A nanobody against a saposin B-type protein from Plectus sambesii

The surface our nanobody covers is a stretch of helices and an adjoining loop, where acidic side chains lie among hydrophobic ones. It belongs to a saposin B-type domain-containing protein from Plectus sambesii.

Here is the target: MKVLIVLAVLCAFVYAKPQEKGLGEEIECDLCHYFGPTLEDWADKELSEIDDFMKAECRMIPFIADKCVQWVADHLDEIVILLKTDECISGCIACNKVCGCDFTNCKPSCRKECPSC

And here is the starting nanobody: QVQLVESGGGLVQPGGSLRLSCAASGFESENKKILFEGWFRQAPGQGLEAVAAIFVTDGHPYYADSVKGRFTISRDNSKNTLYLQMNSLRAEDTAVYYCAAMVLSAHRGSLFTIYWGQGTLVTVSS

Every structure and binding change we discuss is a computational prediction, not an observation. Numbering runs sequentially along each chain, without an antibody scheme. Mutations are always in the nanobody, and each mutant is compared with the baseline, our best design so far.

1. We begin with phenylalanine 36 to valine in CDR1 and phenylalanine 55 to histidine in CDR2. Phe36 rests on target Pro62, and Phe55 on target Ile27, Ile61 and Ile64. The mutant is predicted to bind more weakly. It cannot be placed reliably, but both mutations remove hydrophobic surface, a plausible cause.

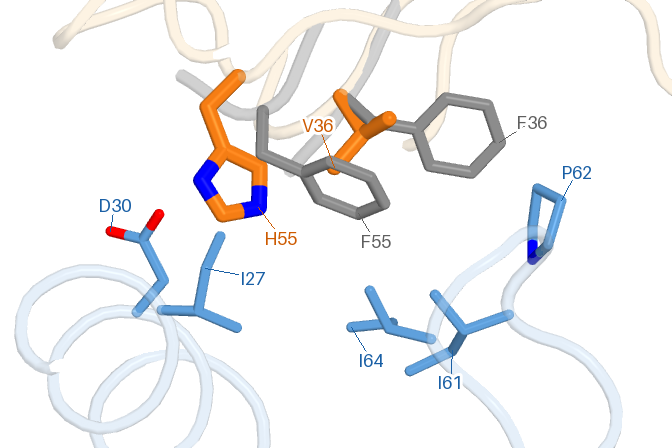
Phenylalanine 36 to valine and phenylalanine 55 to histidine, overlaid on the baseline pose, with old side chains gray, new ones orange, and target residues, including Ile61 and Pro62, blue. Only one of the repeated predictions is pictured each time, with dashes for its possible hydrogen bonds; a bond that most other predictions lack is treated as absent in the text.

2. Next come tyrosine 62 to threonine in CDR2 and leucine 104 to lysine in CDR3. Tyr62 meets target Phe63 and Ile64, while Leu104 meets target Tyr34. Predicted binding weakens. Without a trustworthy pose, we can only suspect lost hydrophobic contact at either site.

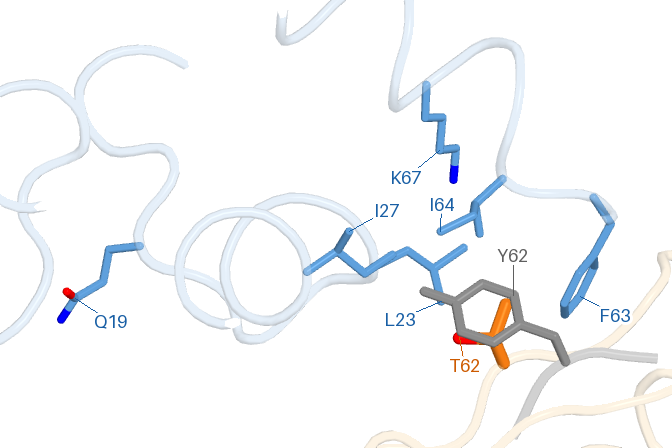
Tyrosine 62 to threonine, with target Phe63 and Ile64.

3. Now take tyrosine 62 to tryptophan, against the same target loop, with arginine 108 to lysine in CDR3. Arg108 grazes target Pro37 and Asp41. This pair is predicted to bind more weakly. Its placement is uncertain, though the larger ring may fit poorly.

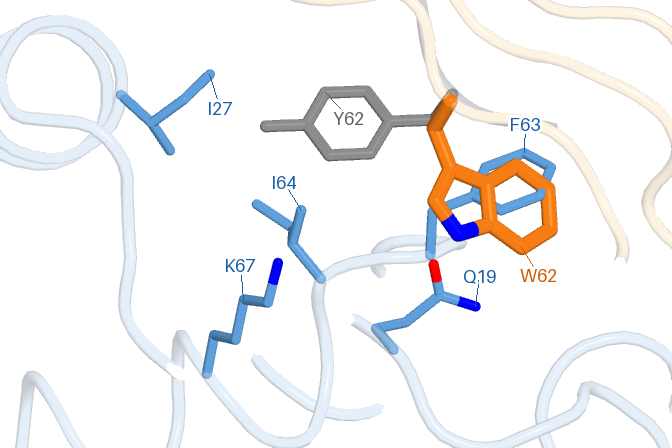
Tyrosine 62 to tryptophan, overlaid on the baseline pose, with target Phe63 and Ile64.

4. Arginine 108 to lysine returns, with serine 110 to glycine. Arg108 has only those glancing contacts, and Ser110 has no stable partner. Predicted binding is essentially unchanged, so the baseline stays. Lys108 holds no lasting contact, and Gly110 brushes target Phe53 and Glu57. Lysine seems tolerated, pointing to tryptophan as the previous mutant's problem.

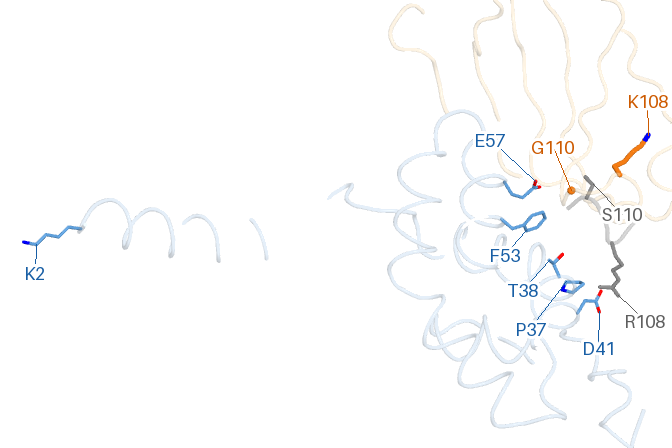
Arginine 108 to lysine and serine 110 to glycine, with target Pro37, Asp41, Phe53 and Glu57.

5. Here we have arginine 108 to asparagine, at the interface's edge, and phenylalanine 112 to isoleucine, where CDR3 lies against target Tyr34 and Met60. The mutant is predicted to bind about as tightly and is not kept. The pose shifts: Ile112 retains target Tyr34 and makes a backbone hydrogen bond to Glu57, while nanobody Phe55 leaves target Ile61. Gains and losses may cancel.

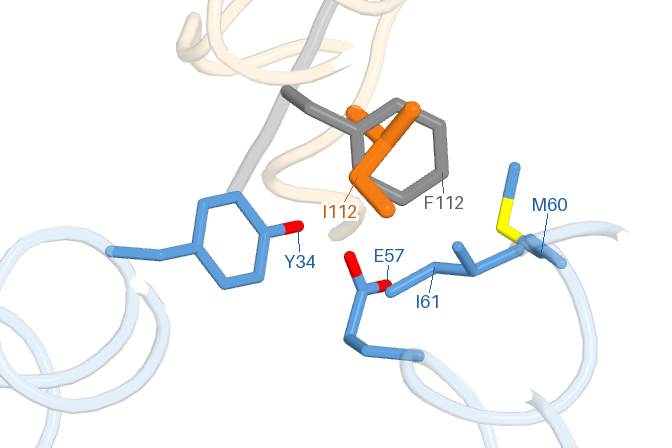
Phenylalanine 112 to isoleucine, with target Tyr34, Glu57 and Met60.

6. Consider phenylalanine 36 to tryptophan with threonine 57 to alanine. Phe36 sits on target Pro62; Thr57, in CDR2, touches target Glu26 and hydrogen-bonds to Asp30. This mutant is predicted to bind more tightly and becomes the baseline. Trp36 stays on the proline, and Ala57 touches the aspartate without that bond. A broader ring may cover proline better, but either mutation could be responsible.

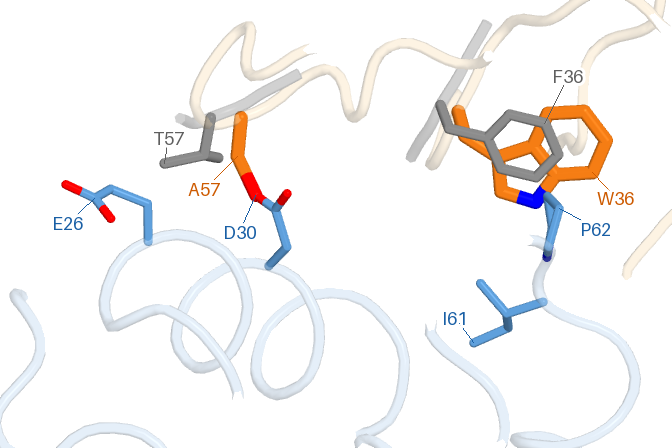
Phenylalanine 36 to tryptophan and threonine 57 to alanine, with target Glu26, Asp30 and Pro62.

7. We turn to leucine 35 to isoleucine in CDR1 and leucine 104 to phenylalanine. Both leucines touch target Tyr34, and Leu35 also reaches target Ile61. The prediction hardly moves, and the baseline stands. Both replacements still meet the tyrosine, which may be enough in this pose.

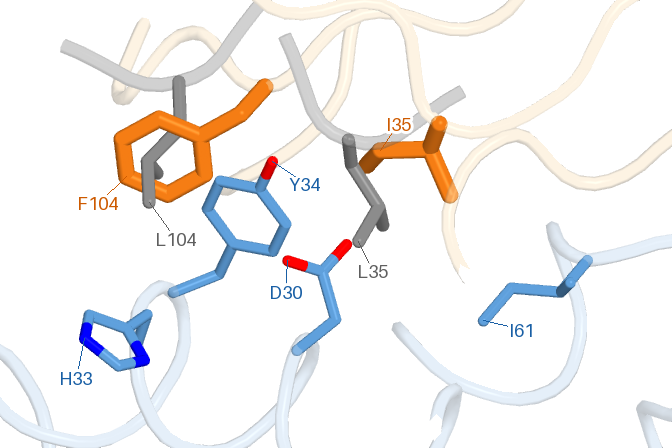
Leucine 35 to isoleucine and leucine 104 to phenylalanine, with target Tyr34 and Ile61.

8. Alanine 53 to tyrosine comes with arginine 108 to lysine. Ala53, in CDR2, lies against target Phe63, while Arg108 currently has no regular partner. Weaker binding is predicted, and no dependable pose emerges. Since lysine looks harmless in mutant 4, crowding by tyrosine is the likelier cause.

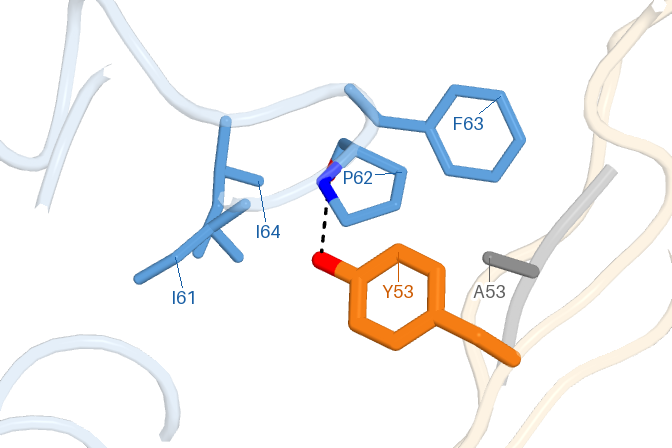
Alanine 53 to tyrosine, with target Pro62 and Phe63.

9. Now for phenylalanine 55 to leucine and phenylalanine 112 to serine. Phe55 contacts target Ile27, Ile61 and Ile64; Phe112 contacts target Tyr34, Glu57 and Met60. The prediction is tighter binding, and we carry both forward. In a shifted pose, Leu55 meets target Asp30, Tyr34 and Ile64, and Ser112 hydrogen-bonds to target Glu57 through side chain and backbone. Nanobody Trp36 gains a hydrogen bond to the target's Met60 backbone. Smaller side chains may let the surfaces settle together differently.

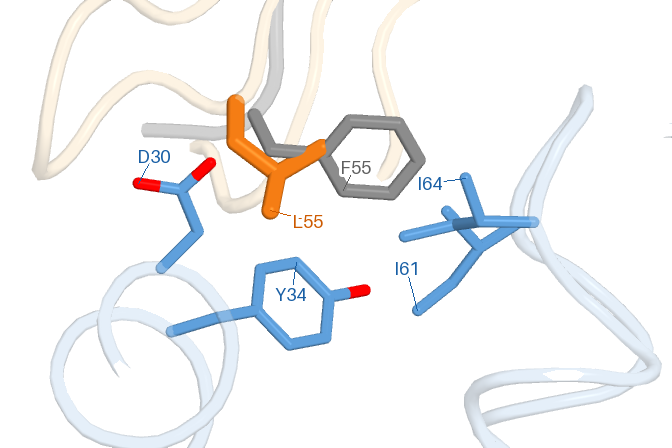
Phenylalanine 55 to leucine, the old binder overlaid on the new pose, with target Asp30, Tyr34 and Ile64.

10. This mutant combines aspartate 58 to serine in CDR2 with histidine 107 to serine in CDR3. Asp58 lies against target Asp30 and His33; His107 has no consistent contact. It is predicted to bind far more tightly and becomes our baseline. The pose moves again, with Ser58 hydrogen-bonding to target Asp30 through side chain and backbone, and nanobody Leu35 gaining target Asp30 and Leu31. Ser107 remains unengaged. Trading charge repulsion for hydrogen bonds is a likely explanation, although neither mutation is tested alone.

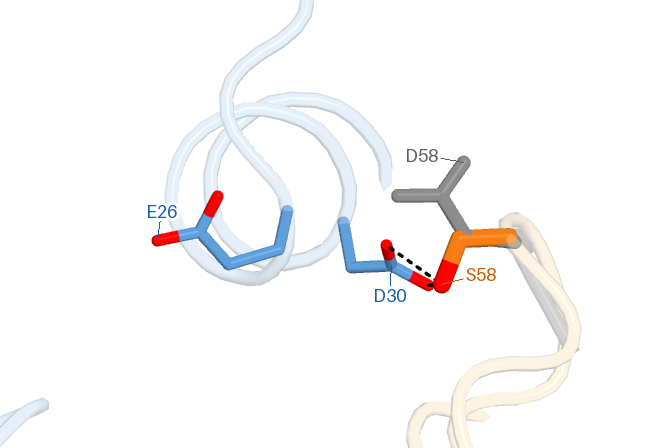
Aspartate 58 to serine, the old binder overlaid on the new pose, with target Glu26 and Asp30.

11. Within CDR1, we have lysine 32 to arginine and leucine 35 to glycine. Lys32 lacks a steady partner, whereas Leu35 touches target Asp30, Leu31, Tyr34 and Ile61. The pair is predicted to bind more weakly. The nanobody shifts, Arg32 stays unengaged, and Gly35 only skims the tyrosine. Removing the leucine probably leaves a gap.

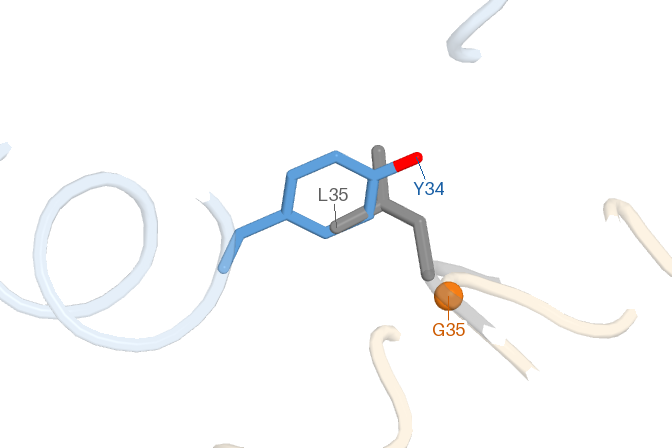
Leucine 35 to glycine, the old binder overlaid on the new pose, with target Tyr34.

12. In CDR2, take valine 56 to isoleucine and serine 58 to phenylalanine. Val56 grazes target Asp30, to which Ser58 hydrogen-bonds. Predicted binding is far weaker. Ile56 makes no lasting contact, Phe58 merely leans on the aspartate, and nanobody Ala57 loses its backbone bond to it. A bulky ring probably serves this carboxylate poorly.

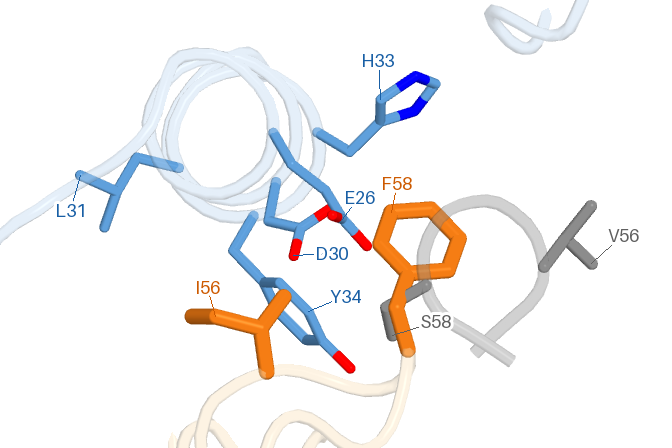
Valine 56 to isoleucine and serine 58 to phenylalanine, with target Asp30 and His33.

13. Next are leucine 55 to glutamate and leucine 104 to isoleucine. Leu55 touches target Ile27, Asp30 and Ile64; Leu104 touches target Pro37 and Tyr34, bonding to the latter through its backbone. This mutant is predicted to bind far more weakly. Glu55 puts negative charge beside target Asp30, and Ile104 loses its contacts. Repulsion and lost packing may both contribute.

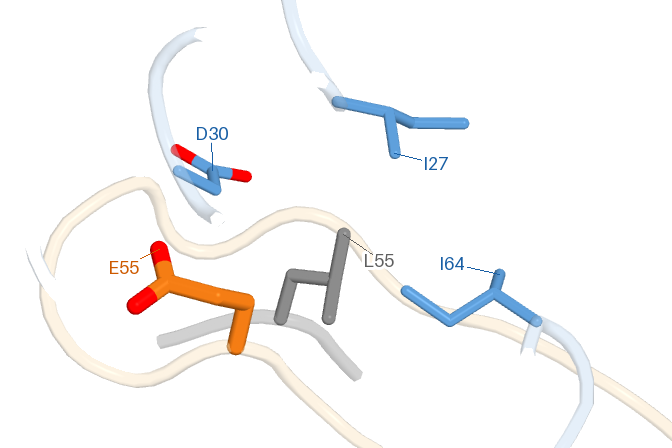
Leucine 55 to glutamate, with target Ile27, Asp30 and Ile64.

14. In CDR3 come methionine 102 to histidine and leucine 111 to glutamate. Met102 lies among target Tyr34, Glu57, Met60 and Ile61, and Leu111 against target Phe53, Ala56 and Glu57. Predicted binding weakens sharply. His102 hydrogen-bonds to target Glu57 and retains Met60, but Glu111 finds no stable partner. One new bond apparently cannot replace the hydrophobic contact lost.

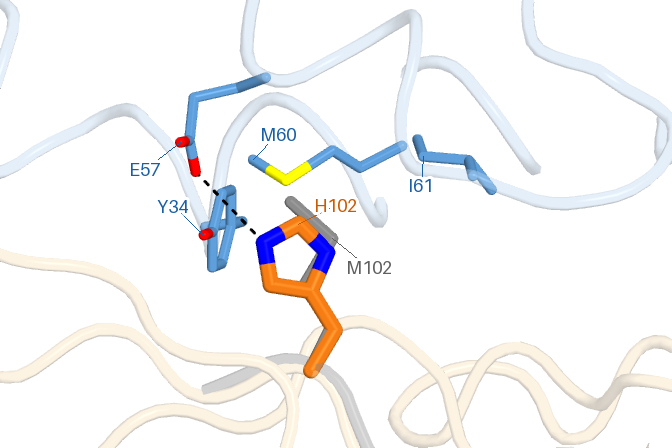
Methionine 102 to histidine, with target Tyr34, Glu57 and Met60.

15. Now consider leucine 35 to phenylalanine and tryptophan 36 to tyrosine. Leu35 spans target Asp30, Leu31, Tyr34 and Ile61; Trp36 covers target Ile61 and Pro62 and bonds to the Met60 backbone. Much weaker binding is predicted. Phe35 loses target Leu31 and Ile61, and Tyr36 bonds to the target's Pro62 backbone instead. Nanobody Leu55 and Ala57 also lose contacts, suggesting a wider misfit.

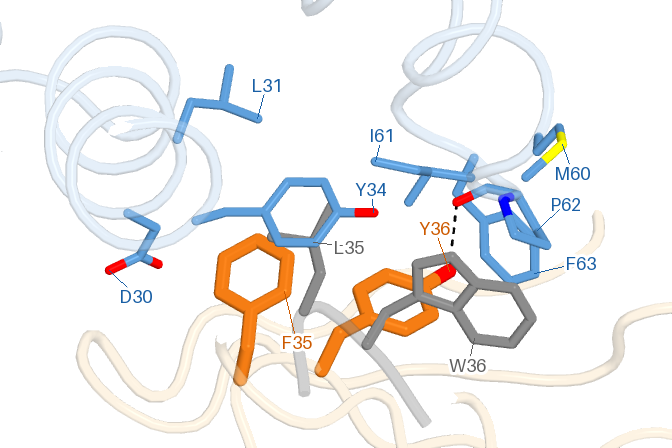
Leucine 35 to phenylalanine and tryptophan 36 to tyrosine, with target Tyr34, Met60 and Pro62.

16. Leucine 35 to phenylalanine, at that same site, is paired with glycine 109 to lysine in CDR3. Gly109 brushes target Trp42 and Phe53. The mutant is predicted to bind more weakly. Lys109 only grazes the tryptophan. The new ring reaches target Leu31, Tyr34, Phe35 and Ile61, but nanobody Ala57 and Ser58 lose their backbone bonds to target Asp30. Its bulk may push CDR2 out of place.

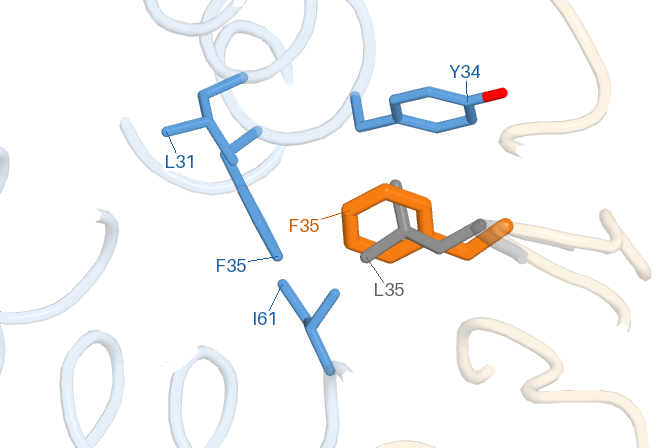
Leucine 35 to phenylalanine, the old binder overlaid on the new pose, with target Leu31, Tyr34, Phe35 and Ile61.

Our best design is therefore mutant 10, predicted to bind far more tightly than the start, with a confidently modelled interface. Its new residues are Trp36, Leu55, Ala57, Ser58, Ser107 and Ser112.

Its sequence is: QVQLVESGGGLVQPGGSLRLSCAASGFESENKKILWEGWFRQAPGQGLEAVAAILVASGHPYYADSVKGRFTISRDNSKNTLYLQMNSLRAEDTAVYYCAAMVLSASRGSLSTIYWGQGTLVTVSS

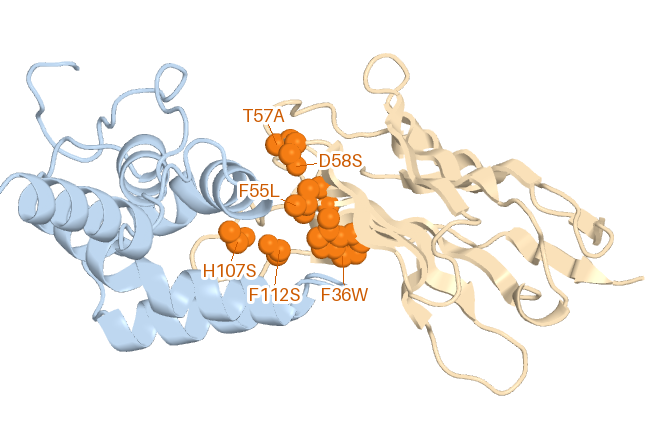
The final complex, target pale blue and nanobody pale orange, with side chains that differ from the start as orange spheres.

So what does this target want? The predictions favor hydrophobic cover for its loop, from nanobody Trp36, framework Phe40 and Ala50, a small Ala53, and Tyr62. Against its helices they favor nonpolar, nonaromatic side chains at nanobody positions 35, 55, 102 and 111, with Leu104 on target Tyr34. They also favor small hydrogen-bond donors at its acids: Ser58 for target Asp30 and Ser112 for target Glu57.

They disfavor negative charge at nanobody positions 55, 58 and 111, large rings at 35, 53 and 58, and removing the side chain at 35. Because the mutations come in pairs, each of these preferences remains an inference.